User: A phenylalanine sits on a helix near the C-terminus of my target, a DUF4160 domain-containing protein from a Chloroflexota bacterium. What would a nanobody need to bind around it?

Target sequence: MPVVLRTRGYVFRFRAIDRSEPPHVHVNGNGGSAKVWLRPVRVAQQRGYSGRRIEEIRRIVQAHSADFEAAWFSFFAR

Starting nanobody: QVQLVETGGGLVQPGGSLRLSCTASGFTSDVFFMTWYRQAPGKQRELVAVINIETDMTNYTDSVRGRFTISRDNTKNMVYLQMNSLKPEDTAVYYCNVLPSSSWGQGTQVTVSS

Folding the sequences together gives this model.
Amino acid sequence: MPVVLRTRGYVFRFRAIDRSEPPHVHVNGNGGSAKVWLRPVRVAQQRGYSGRRIEEIRRIVQAHSADFEAAWFSFFAR
Amino acid sequence: QVQLVETGGGLVQPGGSLRLSCTASGFTSDVFFMTWYRQAPGKQRELVAVINIETDMTNYTDSVRGRFTISRDNTKNMVYLQMNSLKPEDTAVYYCNVLPSSSWGQGTQVTVSS
Repeated sequence: MPVVLRTRGYVFRFRAIDRSEPPHVHVNGNGGSAKVWLRPVRVAQQRGYSGRRIEEIRRIVQAHSADFEAAWFSFFAR
Repeated sequence: QVQLVETGGGLVQPGGSLRLSCTASGFTSDVFFMTWYRQAPGKQRELVAVINIETDMTNYTDSVRGRFTISRDNTKNMVYLQMNSLKPEDTAVYYCNVLPSSSWGQGTQVTVSS
């Protein structure tokens, strides 16, 4: 499963089984996990994160959304 | 950790072509994509192209689609950007990188001017 970013104790990755879903990234690390949509950037699901960490994650994904989206389409290739 | 060296930039007339090269060293098994970015004076660095290193599938920003081609040499950890039909708007410093991202190299200047 490709990793697209490691920062601040988080790992951001795609899962191969998500090919039919809209673009998103999975986040793990710092005691929690999350799913974050890319179009637009929005936290879909999370477990184990405080509100402060969720806002941090959202801001990181927003700053990288173009890169993550381009990588998503190159990974799931149409 | 990953070290990146860009070459191949230069001055070219509108409509011309250039081929950029990137040598990447220090790869780990967790690099999945190689990328090109560009940064024009006074602007933020923007993604240009990406290639999936497992499948060679590619994607491009809309402004270069059909004119630029990203490719790589599987045996040498090199990535290329073939730039055709160059426009003044393509003038920028071009950088390669990987995903997950690494430290930036010095980049290579591309100038499109008559």

Expert: Every structure and binding outcome here comes from computation, not measurement. The starting nanobody, our first parent, has no reliably predicted pose. Each candidate is built on the parent, meaning the best design so far. Numbering runs sequentially along each chain, and residues are the binder's unless I assign them to the target.

User: If D30->Q and F32->L go into CDR1, is the complex more or less stable?

Expert: Less stable, by prediction. The loop gives up a negative charge and an aromatic ring. Neither design settles into a dependable pose, so contacts cannot explain the drop.

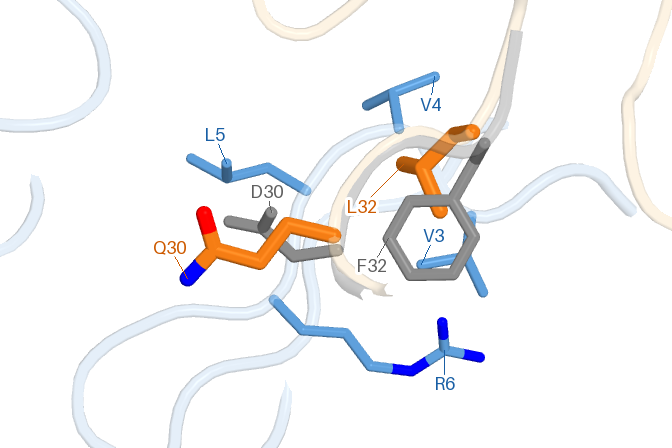
D30->Q and F32->L near target V3, V4, L5 and R6, with the old binder laid onto the new pose, old side chains gray, new ones orange and target residues blue. Each close-up shows one of several predicted models, with close polar atoms joined by dashes; only those that persist from model to model count as bonds in the text.

User: Is the F33->R candidate going to bind worse?

Expert: Yes, it is predicted to. A hydrophobic CDR1 ring becomes a flexible, charged chain. The position may prefer something nonpolar, though both poses are uncertain.

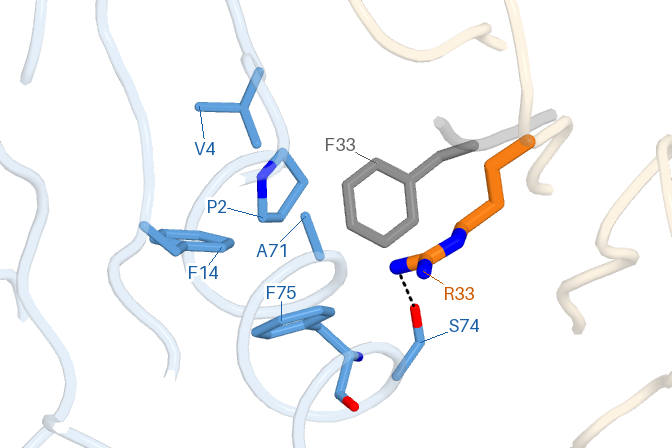
F33->R with target P2, V4, F14, A71 and F75.

User: Good or bad for binding: N52->L with P100->S?

Expert: Bad, as modelled. CDR2 trades an amide for a hydrophobic side chain, and CDR3 loses a rigid proline. With no trustworthy pose, the cause stays open.

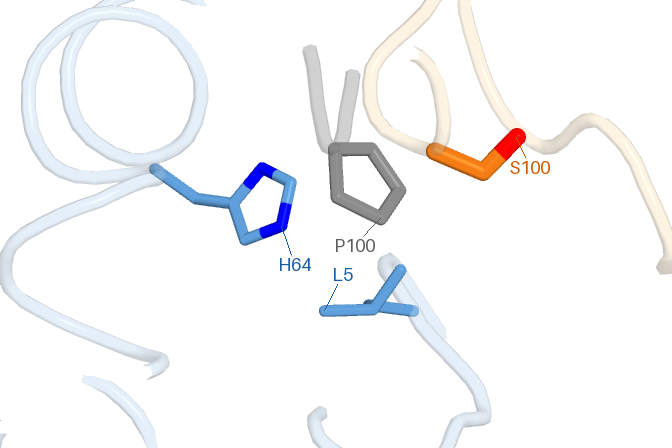
P100->S near target L5 and H64, with the old binder laid onto the new pose.

User: I need a binder at least as good as the parent. Does F32->N with N52->A clear that bar?

Expert: Yes, it is predicted to surpass it, and it becomes the parent. A well-defined pose emerges: N32 in CDR1 rests against target P2 and hydrogen bonds to the backbone of target V3, while A52 in CDR2 meets target S74. An amide suits exposed backbone, and a methyl may let the helix come close, but neither mutation is tested alone.

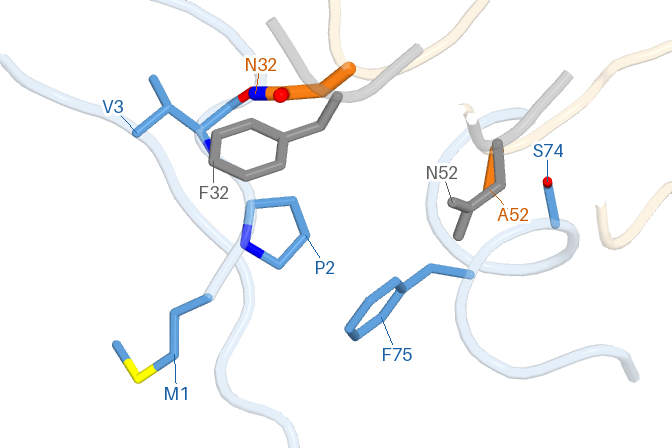
F32->N and N52->A with target P2, V3, S74 and F75.

User: Would P100->W and S102->H make the complex more or less stable?

Expert: Far less stable, the prediction says. In the parent's CDR3, P100 lies along target V3, V4 and L5, and S102 grazes target H64. The candidate has no clear pose, perhaps because two larger rings cannot fit beside that strand.

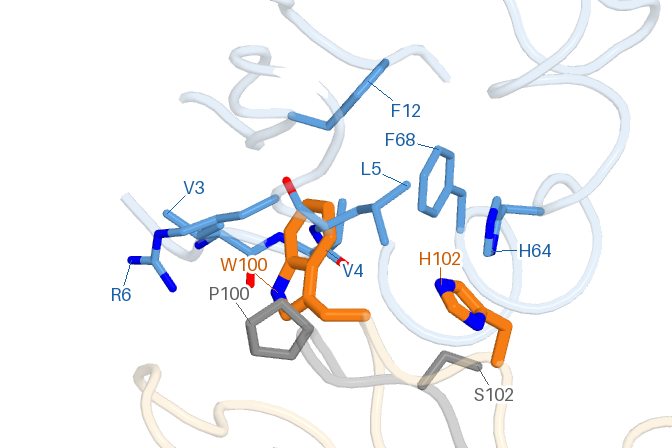
P100->W and S102->H laid onto the parent's pose, near target V3, V4, L5 and H64.

User: Does F33->Y with I51->D bind worse?

Expert: Yes, far worse in the prediction. F33 sits among target P2, V4, F14, A71 and F75, a hydrophobic patch where strands meet helix, while I51 in CDR2 makes no lasting target contact. After mutation the pose is unreliable. Burying a hydroxyl could be costly, or aspartate could unsettle the nanobody's own fold.

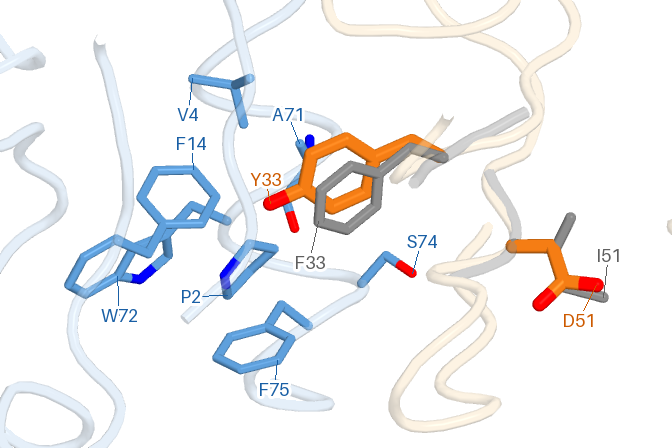
F33->Y and I51->D laid onto the parent's pose, near target P2, V4, F14, A71 and F75.

User: Is S29->D with P100->G good or bad for binding?

Expert: Good, as computed, and both carry forward. S29 in CDR1 has no consistent partner, whereas D29 forms a salt bridge with target R6. G100 only brushes target V4 and L5, where proline fits closely. Meanwhile L99 gains target V4, V50 trades target S74 for A71, and N59 hydrogen bonds to the backbone of target A70, which L47 leaves. Charge pairing, a more flexible CDR3 or both may be responsible.

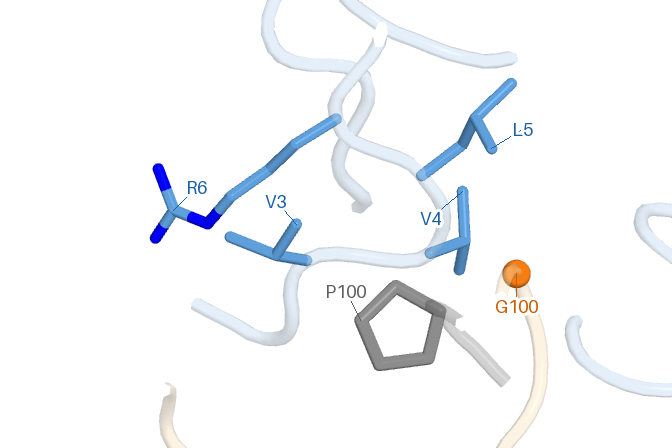
P100->G with target V3, V4, L5 and R6.

User: Does N32->T with T55->F at least match this parent?

Expert: No, its predicted binding falls far short. The parent's N32 holds target P2 and V3, and T55 in CDR2 skims target S74 and F75, but the candidate cannot be placed with confidence. Threonine may miss the backbone hydrogen bond, or phenylalanine may crowd the helix.

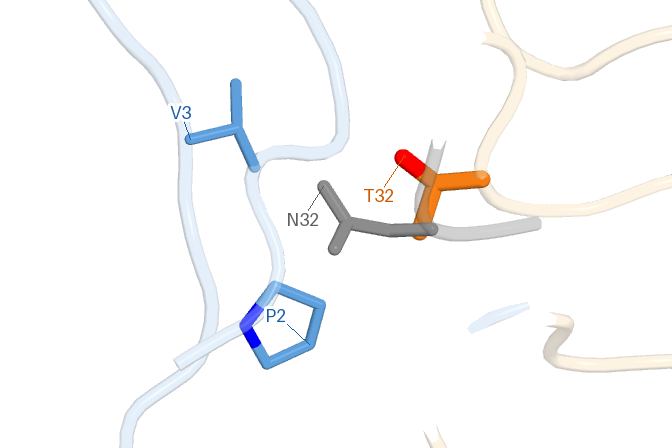
N32->T with target P2 and V3.

User: With M57->G in the binder, is the complex more or less stable?

Expert: Far more stable by prediction, making this the new parent. M57 in CDR2 leans on target A77, while G57 hardly reaches target S74 and A77. Yet V50 regains target S74 and T55 settles against target F75, although N59 loses its hydrogen bond to target A70. Removing the side chain probably lets the rest of CDR2 sit closer to the helix.

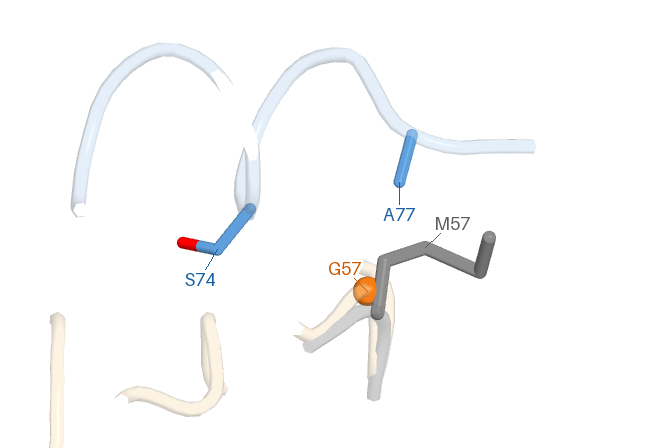
M57->G with target S74 and A77.

User: Is V50->T going to bind worse?

Expert: No, about equally in the model, so the parent keeps valine. V50 in CDR2 covers target A70, A71 and S74. Threonine loses target A71, while L47 picks up target A70. The similar branched shape may be why a hydroxyl is tolerated.

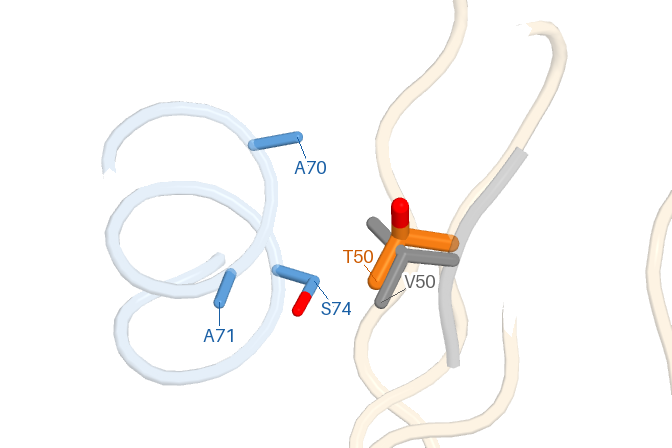
V50->T with target A70, A71 and S74.

User: Good or bad: F33->D together with V50->L?

Expert: Very bad for predicted binding. F33's hydrophobic contacts and V50's hold on the helix give way to an uncertain pose. A charge facing target V4, F14 and F75 is a likely culprit, consistent with the earlier arginine, but the larger leucine could contribute.

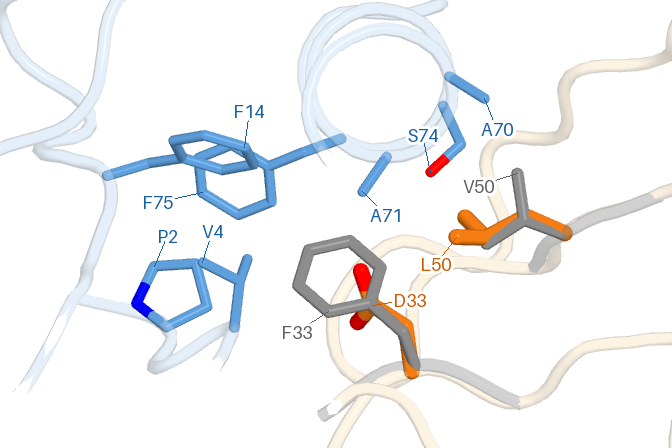
F33->D and V50->L laid onto the parent's pose, near target V4, F14, A70, A71 and F75.

User: Is N32->W with L99->A at least as good as the parent?

Expert: No, it is computed to fall well short. W32 spreads over target M1, P2 and V3 but lacks asparagine's hydrogen bond. L99 in CDR3 presses against target V4 and D67, whereas A99 scarcely reaches target V3 and V4. L47 gains target A70, but D29's salt bridge to target R6 disappears. Broader contact at position 32 apparently cannot offset these losses.

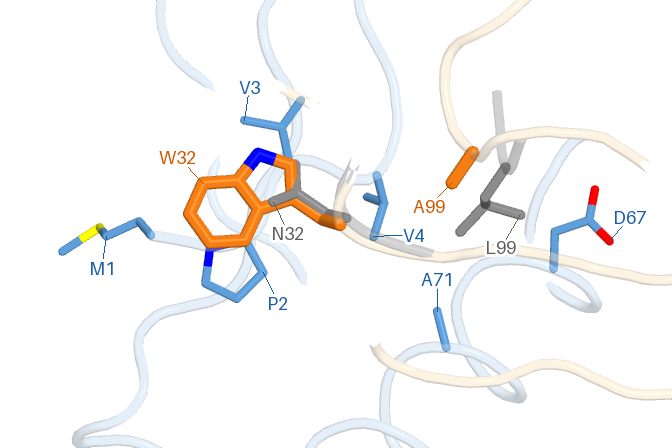
N32->W and L99->A with target M1, P2, V3, V4 and D67.

User: Does L99->P leave the complex more or less stable?

Expert: Less stable, as predicted. Proline keeps target V4 but loses target D67. Although L47 meets target A70, the D29 salt bridge goes, as does V50's contact with target S74. A shorter, stiffer residue may shift how the whole binder sits.

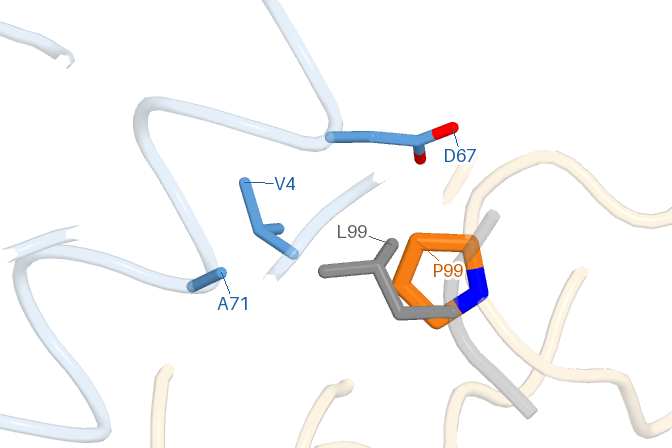
L99->P with target V4, D67 and A71.

User: Is N32->L with G57->R going to bind worse?

Expert: Yes, it is expected to bind much worse, and its pose is unresolved. Leucine's side chain cannot make N32's hydrogen bond to target V3, and arginine adds bulk where glycine lies beside target S74 and A77. Either could account for the loss.

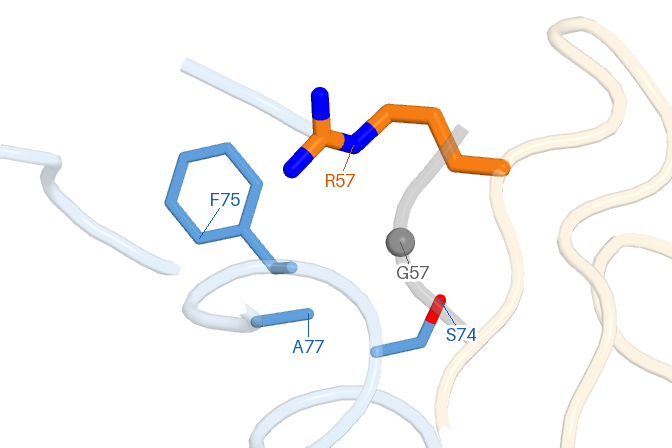
G57->R with target S74, F75 and A77.

User: Good or bad for binding: G57->S?

Expert: Bad, by a large predicted margin. Serine keeps the faint contacts with target S74 and A77 and brushes target R78, but V50 loses target S74, and both A52 and T55 lose target F75. Even a small side chain may hold CDR2 away, or the loop may need a backbone shape that glycine adopts most easily.

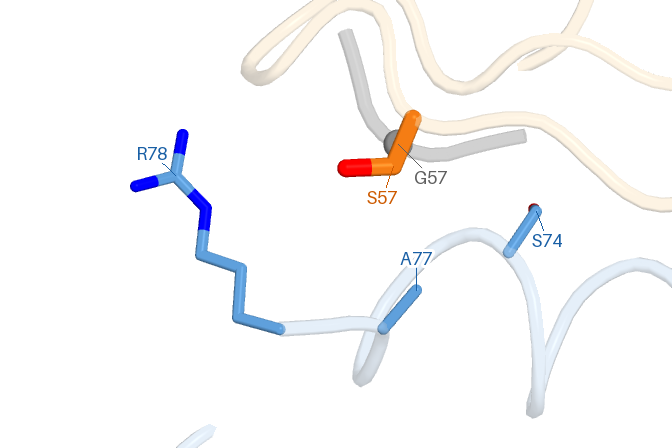
G57->S with target S74, A77 and R78.

User: Does N32->R clear the bar the parent sets?

Expert: No, it falls short in the prediction. Arginine stays against target P2 but drops the hydrogen bond to target V3, and target R6 switches its salt bridge from the binder's D29 to D30. This single mutation suggests that asparagine's short amide has the geometry this backbone suits.

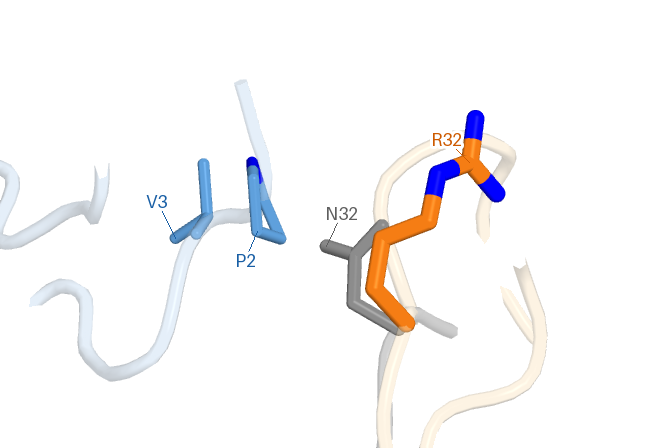
N32->R with target P2 and V3.

User: If L99->H goes in, is the complex more or less stable?

Expert: Far less stable, as modelled. Leucine's packing against target V4 and D67 dwindles to a glancing contact with the latter, and the binder takes a different pose. A flat, polar ring seems a poor substitute beside the target's valine.

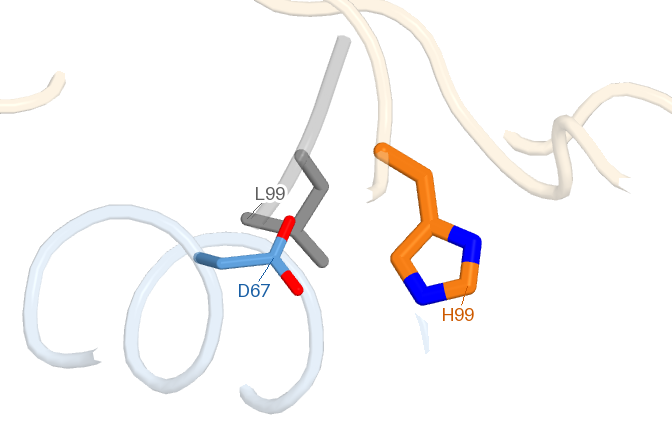
L99->H near target D67, with the old binder laid onto the new pose.

User: Which design comes out best?

Expert: The one carrying S29->D, F32->N, N52->A, M57->G and P100->G. It is predicted to bind far better than the start, with a confidently modelled interface.

Final sequence: QVQLVETGGGLVQPGGSLRLSCTASGFTDDVNFMTWYRQAPGKQRELVAVIAIETDGTNYTDSVRGRFTISRDNTKNMVYLQMNSLKPEDTAVYYCNVLGSSSWGQGTQVTVSS

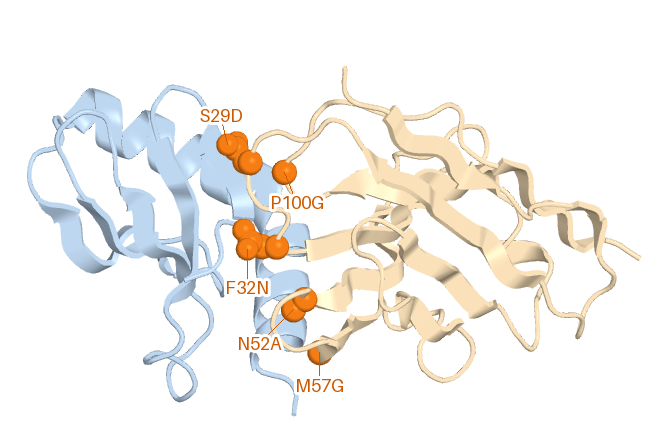
The whole final complex, with the target pale blue, the binder pale orange and side chains that differ from the start as orange spheres.

User: So what does this target want from a binder?

Expert: The predictions favor a hydrophobic center with precisely placed polar groups around it. F33 covers the patch of target P2, V4, F14, A71 and F75, and the aliphatic L99 spans target V4 and D67. Around them, N32 offers an amide to the backbone of target V3, and the acidic D29 pairs with target R6, though its benefit is never separated from that of G100. Framework Y37, never varied, hydrogen bonds to target D67.

Along the helix, they favor a compact CDR2: valine or threonine at 50, alanine at 52 (introduced together with N32) and especially glycine at 57. In that arrangement A52, E54 and T55 gather around target F75, and N59 lies against target A70, F73 and S74.

They disfavor charge at 33, losing the hydrogen bond at 32, shorter or polar replacements at 99, any of the side chains tried at 57, and probably added bulk at 100 and 102. Judge a mutation by its neighbors' contacts too, since a residue that contributes little itself can let a whole loop fit.